# Nanobody variants against Csm2

The target was the CRISPR system Cms protein Csm2 from Bacillota, and the binder was a 121-residue nanobody.

Target sequence: MGKCRICGKQTFGDYQYCRQCNSAQKGGRQPERGDRRHYGSTSSYTGRSGNPSSGLNSDYLKDGYFNEKGYLRKEIYTSEAELVAAVLSTKGMTRASLRRFYNKLRGIYSRFKDTRNFEEIKSVLYSFYPNAADAVSKNNNIPVEFRTFINVNVNLAEKDPDHLHGFVEHFQSVIAYFKESGYRR

Starting nanobody: QWQLVESGGGLVQAGGSLRLSCTASGFTLSTYATGWYRQTAGNEREWVAFISSSGRPNYADSVEGRFTISRDNAKNTVYLQMNSLKPEDTAVYYCAAGDNFEELRRNGPYWGQGTPVTVSS

This is the structural model for those sequences.
Amino acid sequence: MGKCRICGKQTFGDYQYCRQCNSAQKGGRQPERGDRRHYGSTSSYTGRSGNPSSGLNSDYLKDGYFNEKGYLRKEIYTSEAELVAAVLSTKGMTRASLRRFYNKLRGIYSRFKDTRNFEEIKSVLYSFYPNAADAVSKNNNIPVEFRTFINVNVNLAEKDPDHLHGFVEHFQSVIAYFKESGYRR
Amino acid sequence: QWQLVESGGGLVQAGGSLRLSCTASGFTLSTYATGWYRQTAGNEREWVAFISSSGRPNYADSVEGRFTISRDNAKNTVYLQMNSLKPEDTAVYYCAAGDNFEELRRNGPYWGQGTPVTVSS
């Protein structure tokens, strides 16, 4: 239950825009299972192992979140997110653990929207580093690749509010592709 | 109360220049992504230029190289310097501010009355 940030009309749930104002010309719906082969769209690391157990390499988010024109890159919604989702699934990450960290990130971004104090937000954002490290050491279902994911993304997110938003969008996309596996770590 | 007030529009010959201003009151503009949209009669508003909270600019293809967006934090004001103006740039120009670049690029949060720009050939 909110208000549209464009026209002030009531919105459904947590939407920031009403339906009329939400008609922005942004392409790229979330891939449906039948539209794209989940594993094929992660081909940016093709041939490395043929499976995501290889982890995240130095090419992960090498180009950051933004293209040359300053738009969020398609790949942070697609191939890069699919890669992270597949790696974490293969290594035994649970959806509950993943969503717990995402909810923390959403809370941080919501607090930035309220306070506009990015330096304060950066100090809270940095707690992701020790929290992820601690989670990996204490929880057998949180793989070291998750720590890598957090470290790469927090390094990007601390740059400015647009990068923080990029992290939110990327993490949300990772969760959308994530399929909990039966494998043990 | 928050407001965004546009100014600086007018009539100019093709090839000429104008500088538009957008002054914010009630909030600190530098913590938002800020930008300009324009609209011709009967058409949807189109984005023109944005500047992120960190000062990173972005431009629509139709104006890149001719327009420059900038911000003066001390004056809580964002500017659009429009050079090499064409008759196609004739529109009402609106200022907007939003939480992030993607939100602003999709649809800016507010429109005031705008500032009209007419480019005569």

The site combined target helix residues, including Y109, F112, K113, P161, D162 and H165, with loop residues, including K69 to L72, R116 and D160. Numbering is sequential along each chain and follows no antibody scheme.

All structures and effects on binding described here were computed, and none was measured. Each variant was made from, and compared with, the working design, meaning the best so far.

## S to G at position 54

In the starting nanobody, S54 of CDR2 lay against target D160 and hydrogen-bonded to it. Glycine here was computed to be favorable and entered the working design. The binder shifted: its G54 backbone, S52 and S53 formed hydrogen bonds with target D162, and its R56 met target G70. Removing the side chain probably let CDR2 settle closer to this acidic patch.

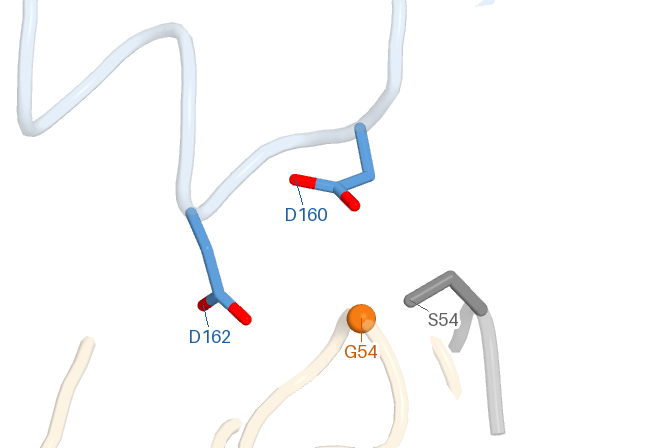
S to G at position 54 beside target D160 and D162, with the old side chain gray, the new residue orange and target residues blue. These views use one predicted model apiece and draw its polar contacts as dashes; only those that persist from model to model count as bonds in the text.

## Y to M at position 110

Methionine replaced Y110, a CDR3 residue with no lasting hold on the target. The computed effect was neutral, so tyrosine stayed. M110 rested against target F12, outside the main site, but that hydrophobic contact apparently added little.

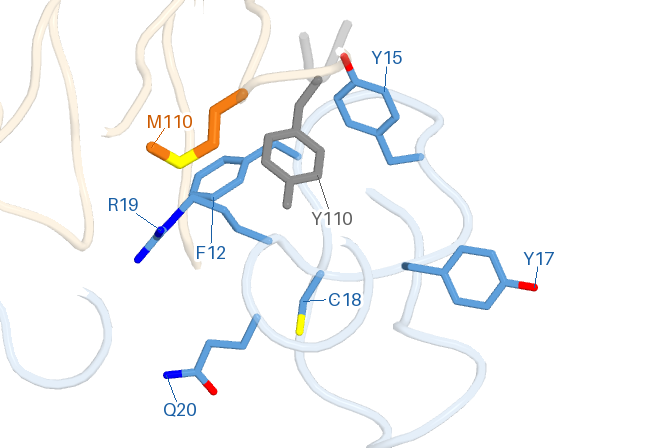
Y to M at position 110, with target F12, Y15 and Y17.

## N to S at position 100

N100 in CDR3, which hydrogen-bonded to target Y109 and leaned on target H165, became serine. This was computed to be unfavorable and was dropped. In the shifted pose, S100 still touched H165 but made no bond to Y109, and binder R105 lost a hydrogen bond to target Y71. Serine may have been too short to fill in for the amide.

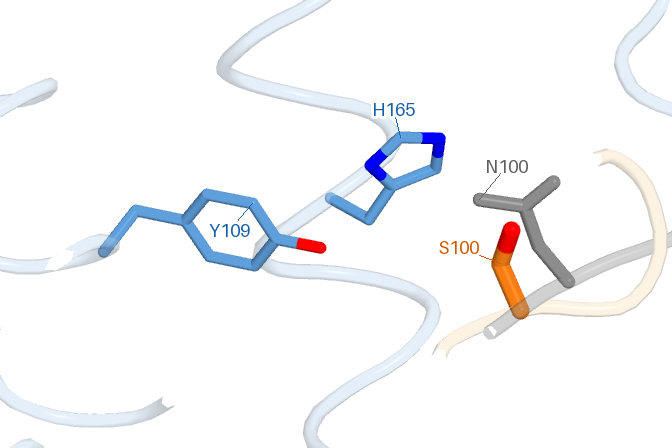
N to S at position 100, with target Y109 and H165.

## N to F at position 100

The same asparagine, beside target Y109 and H165, was next changed to phenylalanine. The computed result was strongly unfavorable, and N100 remained. The binder could not be placed reliably, leaving no contacts to interpret. A bulky ring plausibly fitted badly where a compact polar group had been.

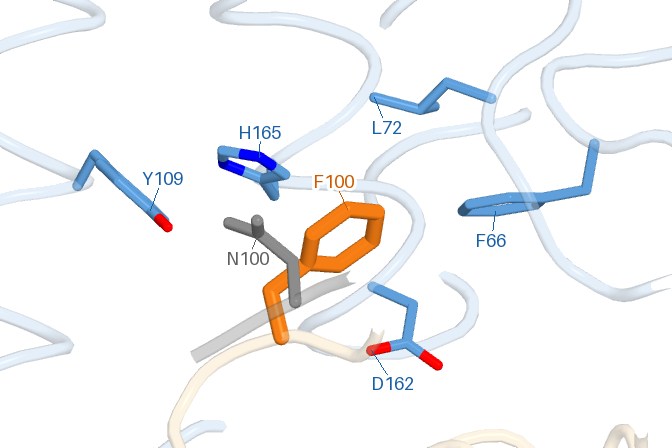
N to F at position 100, with target L72, Y109, D162 and H165.

## Y to Q at position 110

Binder Y110, still without a steady partner, was exchanged for glutamine. Computed binding was about the same, and the working design stood. Q110 found no regular contact either, while the pose moved and binder R56 left target G70. Like methionine, glutamine suggested that this position contributed little.

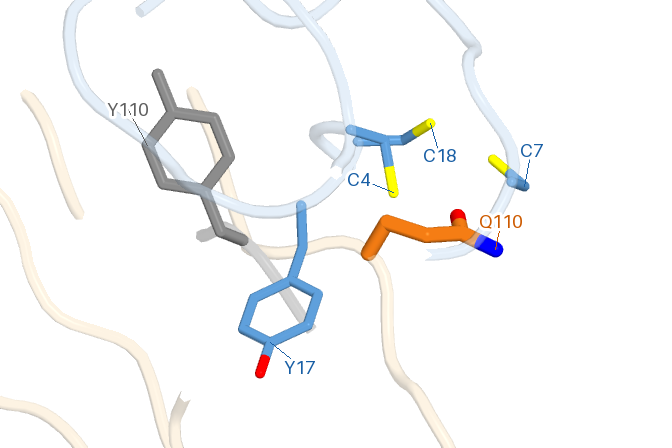
Y to Q at position 110, overlaid in the new pose near target C4, C7, Y17 and C18.

## G to P at position 108

G108 in CDR3 made no consistent contact with the target. Proline in its place was computed to be favorable and was carried forward with G54. The contacts did not explain this: P108 had no steady partner, and in the shifted pose binder N100 lost its hydrogen bond to target Y109. Proline restricts the backbone, so it may have steadied the loop in a useful shape.

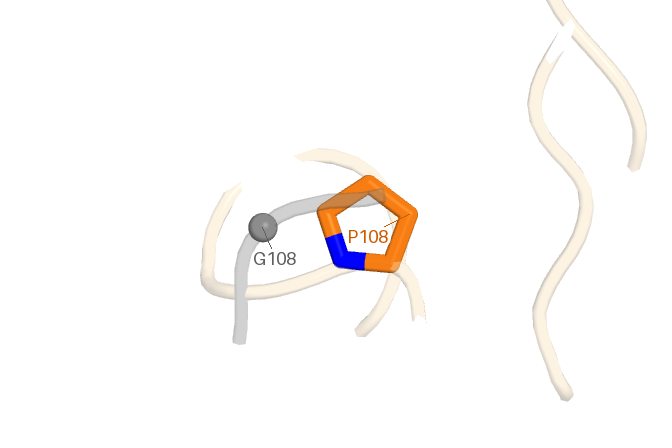
G to P at position 108, overlaid in the new pose, with no target residue near enough to draw.

## R to Y at position 56

R56 in CDR2 formed salt bridges with target D160 and D162 and lay against target F66, G70 and D162. Changing it to tyrosine was computed to be unfavorable, so arginine was kept. Y56 only grazed D160, and binder S52 and G54 lost their bonds to D162. The shifted pose gave binder T31, N100 and F101 new hydrogen bonds, which apparently did not make up for losing a positive charge beside the aspartates.

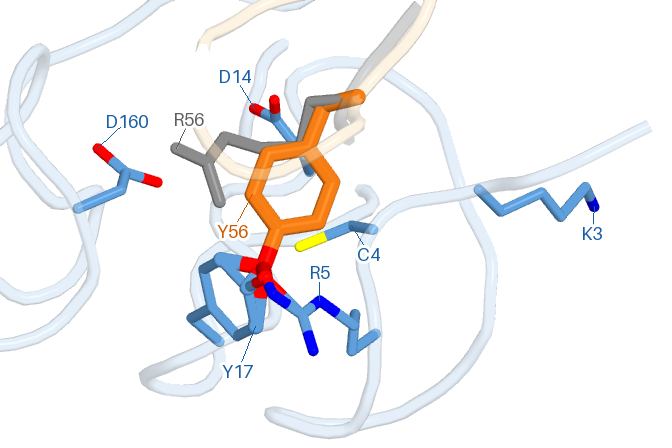
R to Y at position 56, overlaid in the new pose with target R5, D14, Y17 and D160.

## R to Q at position 56

Glutamine was then tried in place of the arginine bridging target D160 and D162. This too was computed to be unfavorable and was set aside. Q56 lay against target F12 instead. Binder S52 and G54 again let go of D162, although binder N100 and F101 gained hydrogen bonds. That both neutral replacements fell short pointed to charge as the likely requirement.

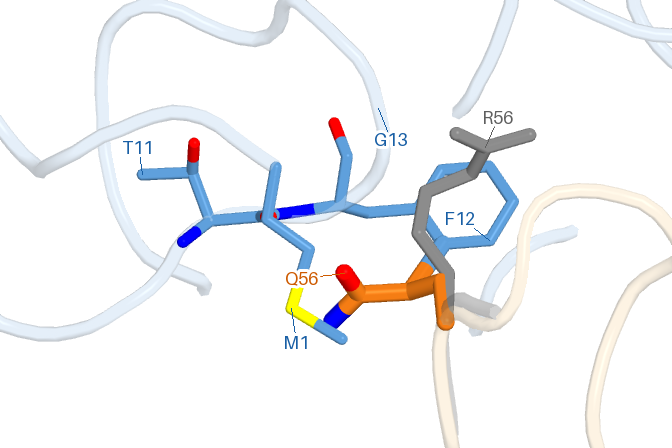
R to Q at position 56, overlaid in the new pose with target T11, F12 and G13.

## E to D at position 102

E102 in CDR3, which at this stage only brushed target L72 and H165, was shortened to aspartate. The change was computed to make no real difference and was not adopted. The pose moved, leaving D102 in faint contact with target Y71. One marginal contact had probably been traded for another, with the charge preserved.

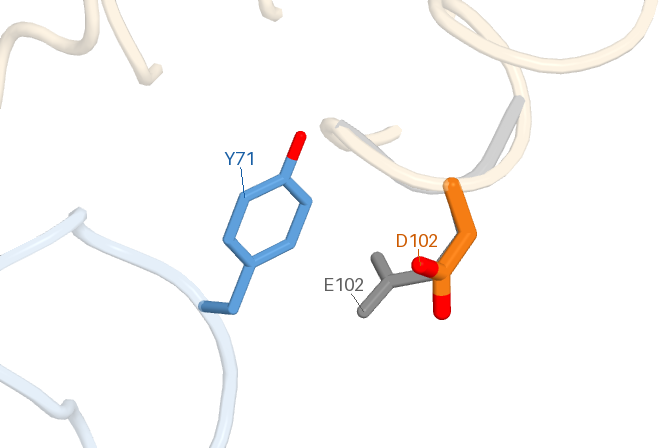
E to D at position 102, overlaid in the new pose with target Y71.

## G to D at position 54

Aspartate replaced binder G54, whose backbone hydrogen-bonded to target D162. Computed to be highly unfavorable, the variant was discarded. No dependable binding arrangement emerged. The likely cause was a carboxylate crowded against target D160 and D162, adding repulsion where even serine had done less well than glycine.

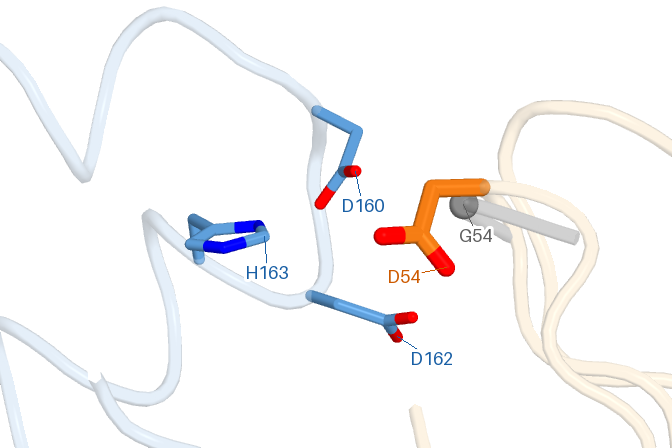
G to D at position 54, laid onto the earlier pose beside target D160, D162 and H163.

## F to V at position 101

F101 in CDR3 rested its ring on target G70 and Y71. The change to valine was computed to be favorable, and it joined G54 and P108 in the working design. V101 sat against target D162 and bonded to it through its own backbone. Binder F50 took over G70 and Y71, and framework D61 formed a salt bridge with target K69, while binder S52, G54 and R56 gave up their bonds to D162. The smaller side chain seemingly let the whole nanobody reseat against the target loop.

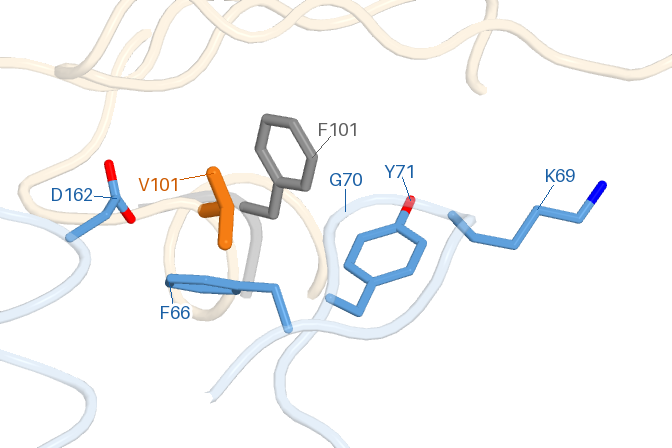
F to V at position 101, with target K69, G70, Y71 and D162.

## D to V at position 99

D99 in CDR3 lay along target K113 and formed a salt bridge with target R116. Valine here was computed to be very unfavorable and was rejected. V99 touched target F112 and R116, and binder N100 moved onto target P161 and D162, but binder T31 and Y32 lost their hydrogen bonds to R116. Nonpolar contact was probably a poor substitute for charge pairing at this basic patch.

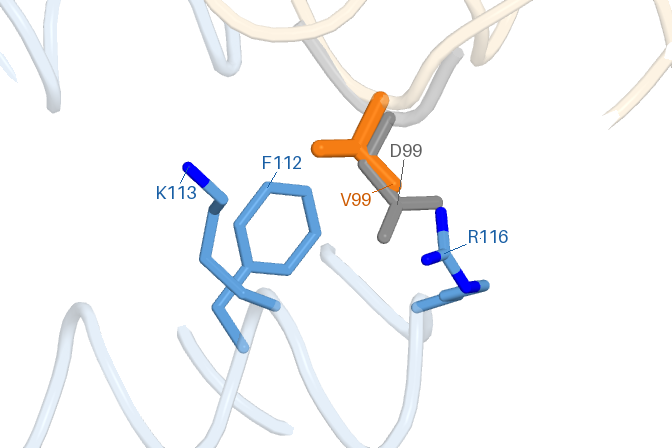
D to V at position 99, overlaid in the new pose with target F112, K113 and R116.

## D to S at position 99

The aspartate facing target K113 and R116 was also changed to serine. Again the computed effect was strongly unfavorable, and D99 stayed. The pose shifted, with S99 still hydrogen-bonding to R116. Together with valine, this implied that the negative charge mattered and that polarity alone was insufficient.

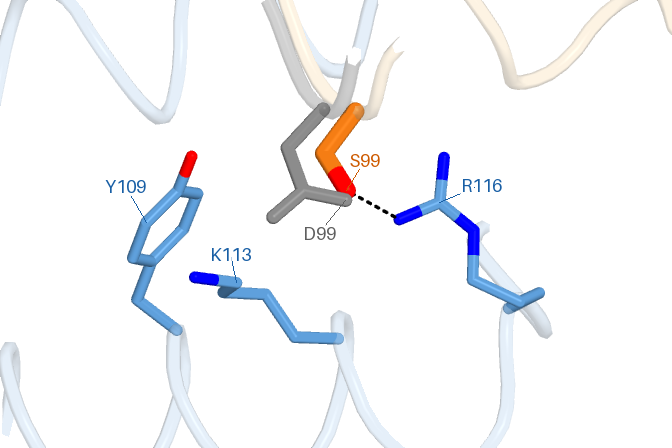
D to S at position 99, with target Y109, K113 and R116.

## N to S at position 58

N58 in CDR2 nestled against target K69 and hydrogen-bonded to its backbone. Substituting serine was computed to be unfavorable, leaving the working design as it was. S58 kept the bond but not the close fit, and binder F50 slipped off target G70. Asparagine's extra bulk may have helped seat the binder on this loop.

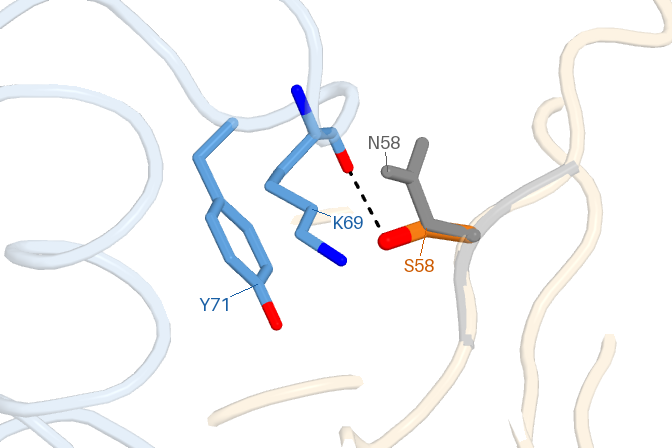
N to S at position 58, overlaid in the new pose with target K69 and Y71.

## N to K at position 100

Binder N100 by now hydrogen-bonded to both target Y109 and H165. Lysine in its place was computed to be sharply unfavorable and was not kept. K100 still touched H165 but lacked those bonds and sat near the like charge of target R29. The binder's S52 and G54 regained target D162, while its F50, D61 and V101 lost contacts. Repulsion may have contributed, but serine and phenylalanine also fared worse, suggesting a need for asparagine's size and amide.

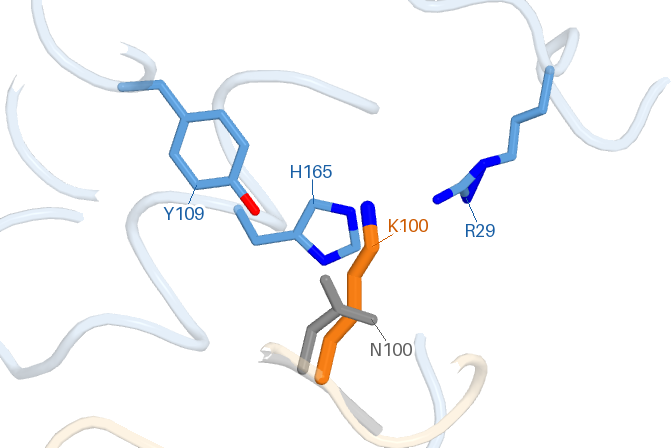
N to K at position 100, overlaid in the new pose with target R29, Y109 and H165.

## The resulting design and what the predictions favor

The best design carried S to G at position 54, G to P at position 108 and F to V at position 101. Together these were computed to be strongly favorable relative to the start, with a confidently predicted interface.

Final nanobody: QWQLVESGGGLVQAGGSLRLSCTASGFTLSTYATGWYRQTAGNEREWVAFISSGGRPNYADSVEGRFTISRDNAKNTVYLQMNSLKPEDTAVYYCAAGDNVEELRRNPPYWGQGTPVTVSS

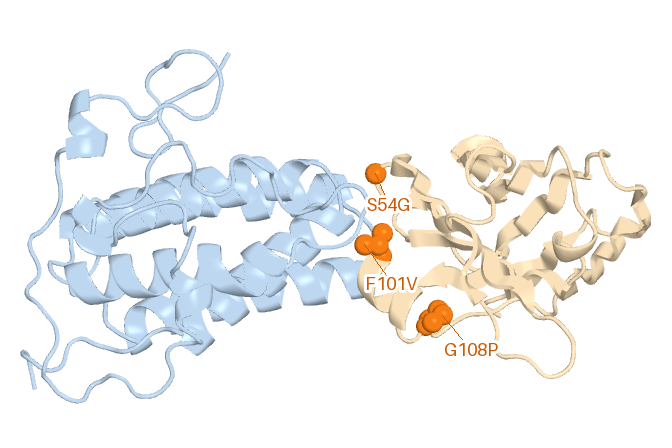
The whole final complex, with the target pale blue, the binder pale orange and the changes at positions 54, 101 and 108 as orange spheres.

The predictions favor a binder that meets each charged patch of Csm2 with the opposite charge: D99 for target R116, R56 for target D160, and D61 for target K69. They also favor compact amides, with N100 against target Y109 and H165 and N58 against target K69. Glycine is preferred at binder position 54, a modest hydrophobic side chain at 101 and proline at 108.

Several untested binder residues completed the modelled interface: T31 and Y32 at target R116, S53 at target P161 and D162, and F50 and R105 at target Y71. Binder E102 lay against target L72 and H165 but had earlier tolerated aspartate, and position 110 accepted both replacements.

The predictions argue against an acid at binder position 54, removing the charge at 56 or 99, shortening 58, or putting a smaller, aromatic or positive side chain at 100.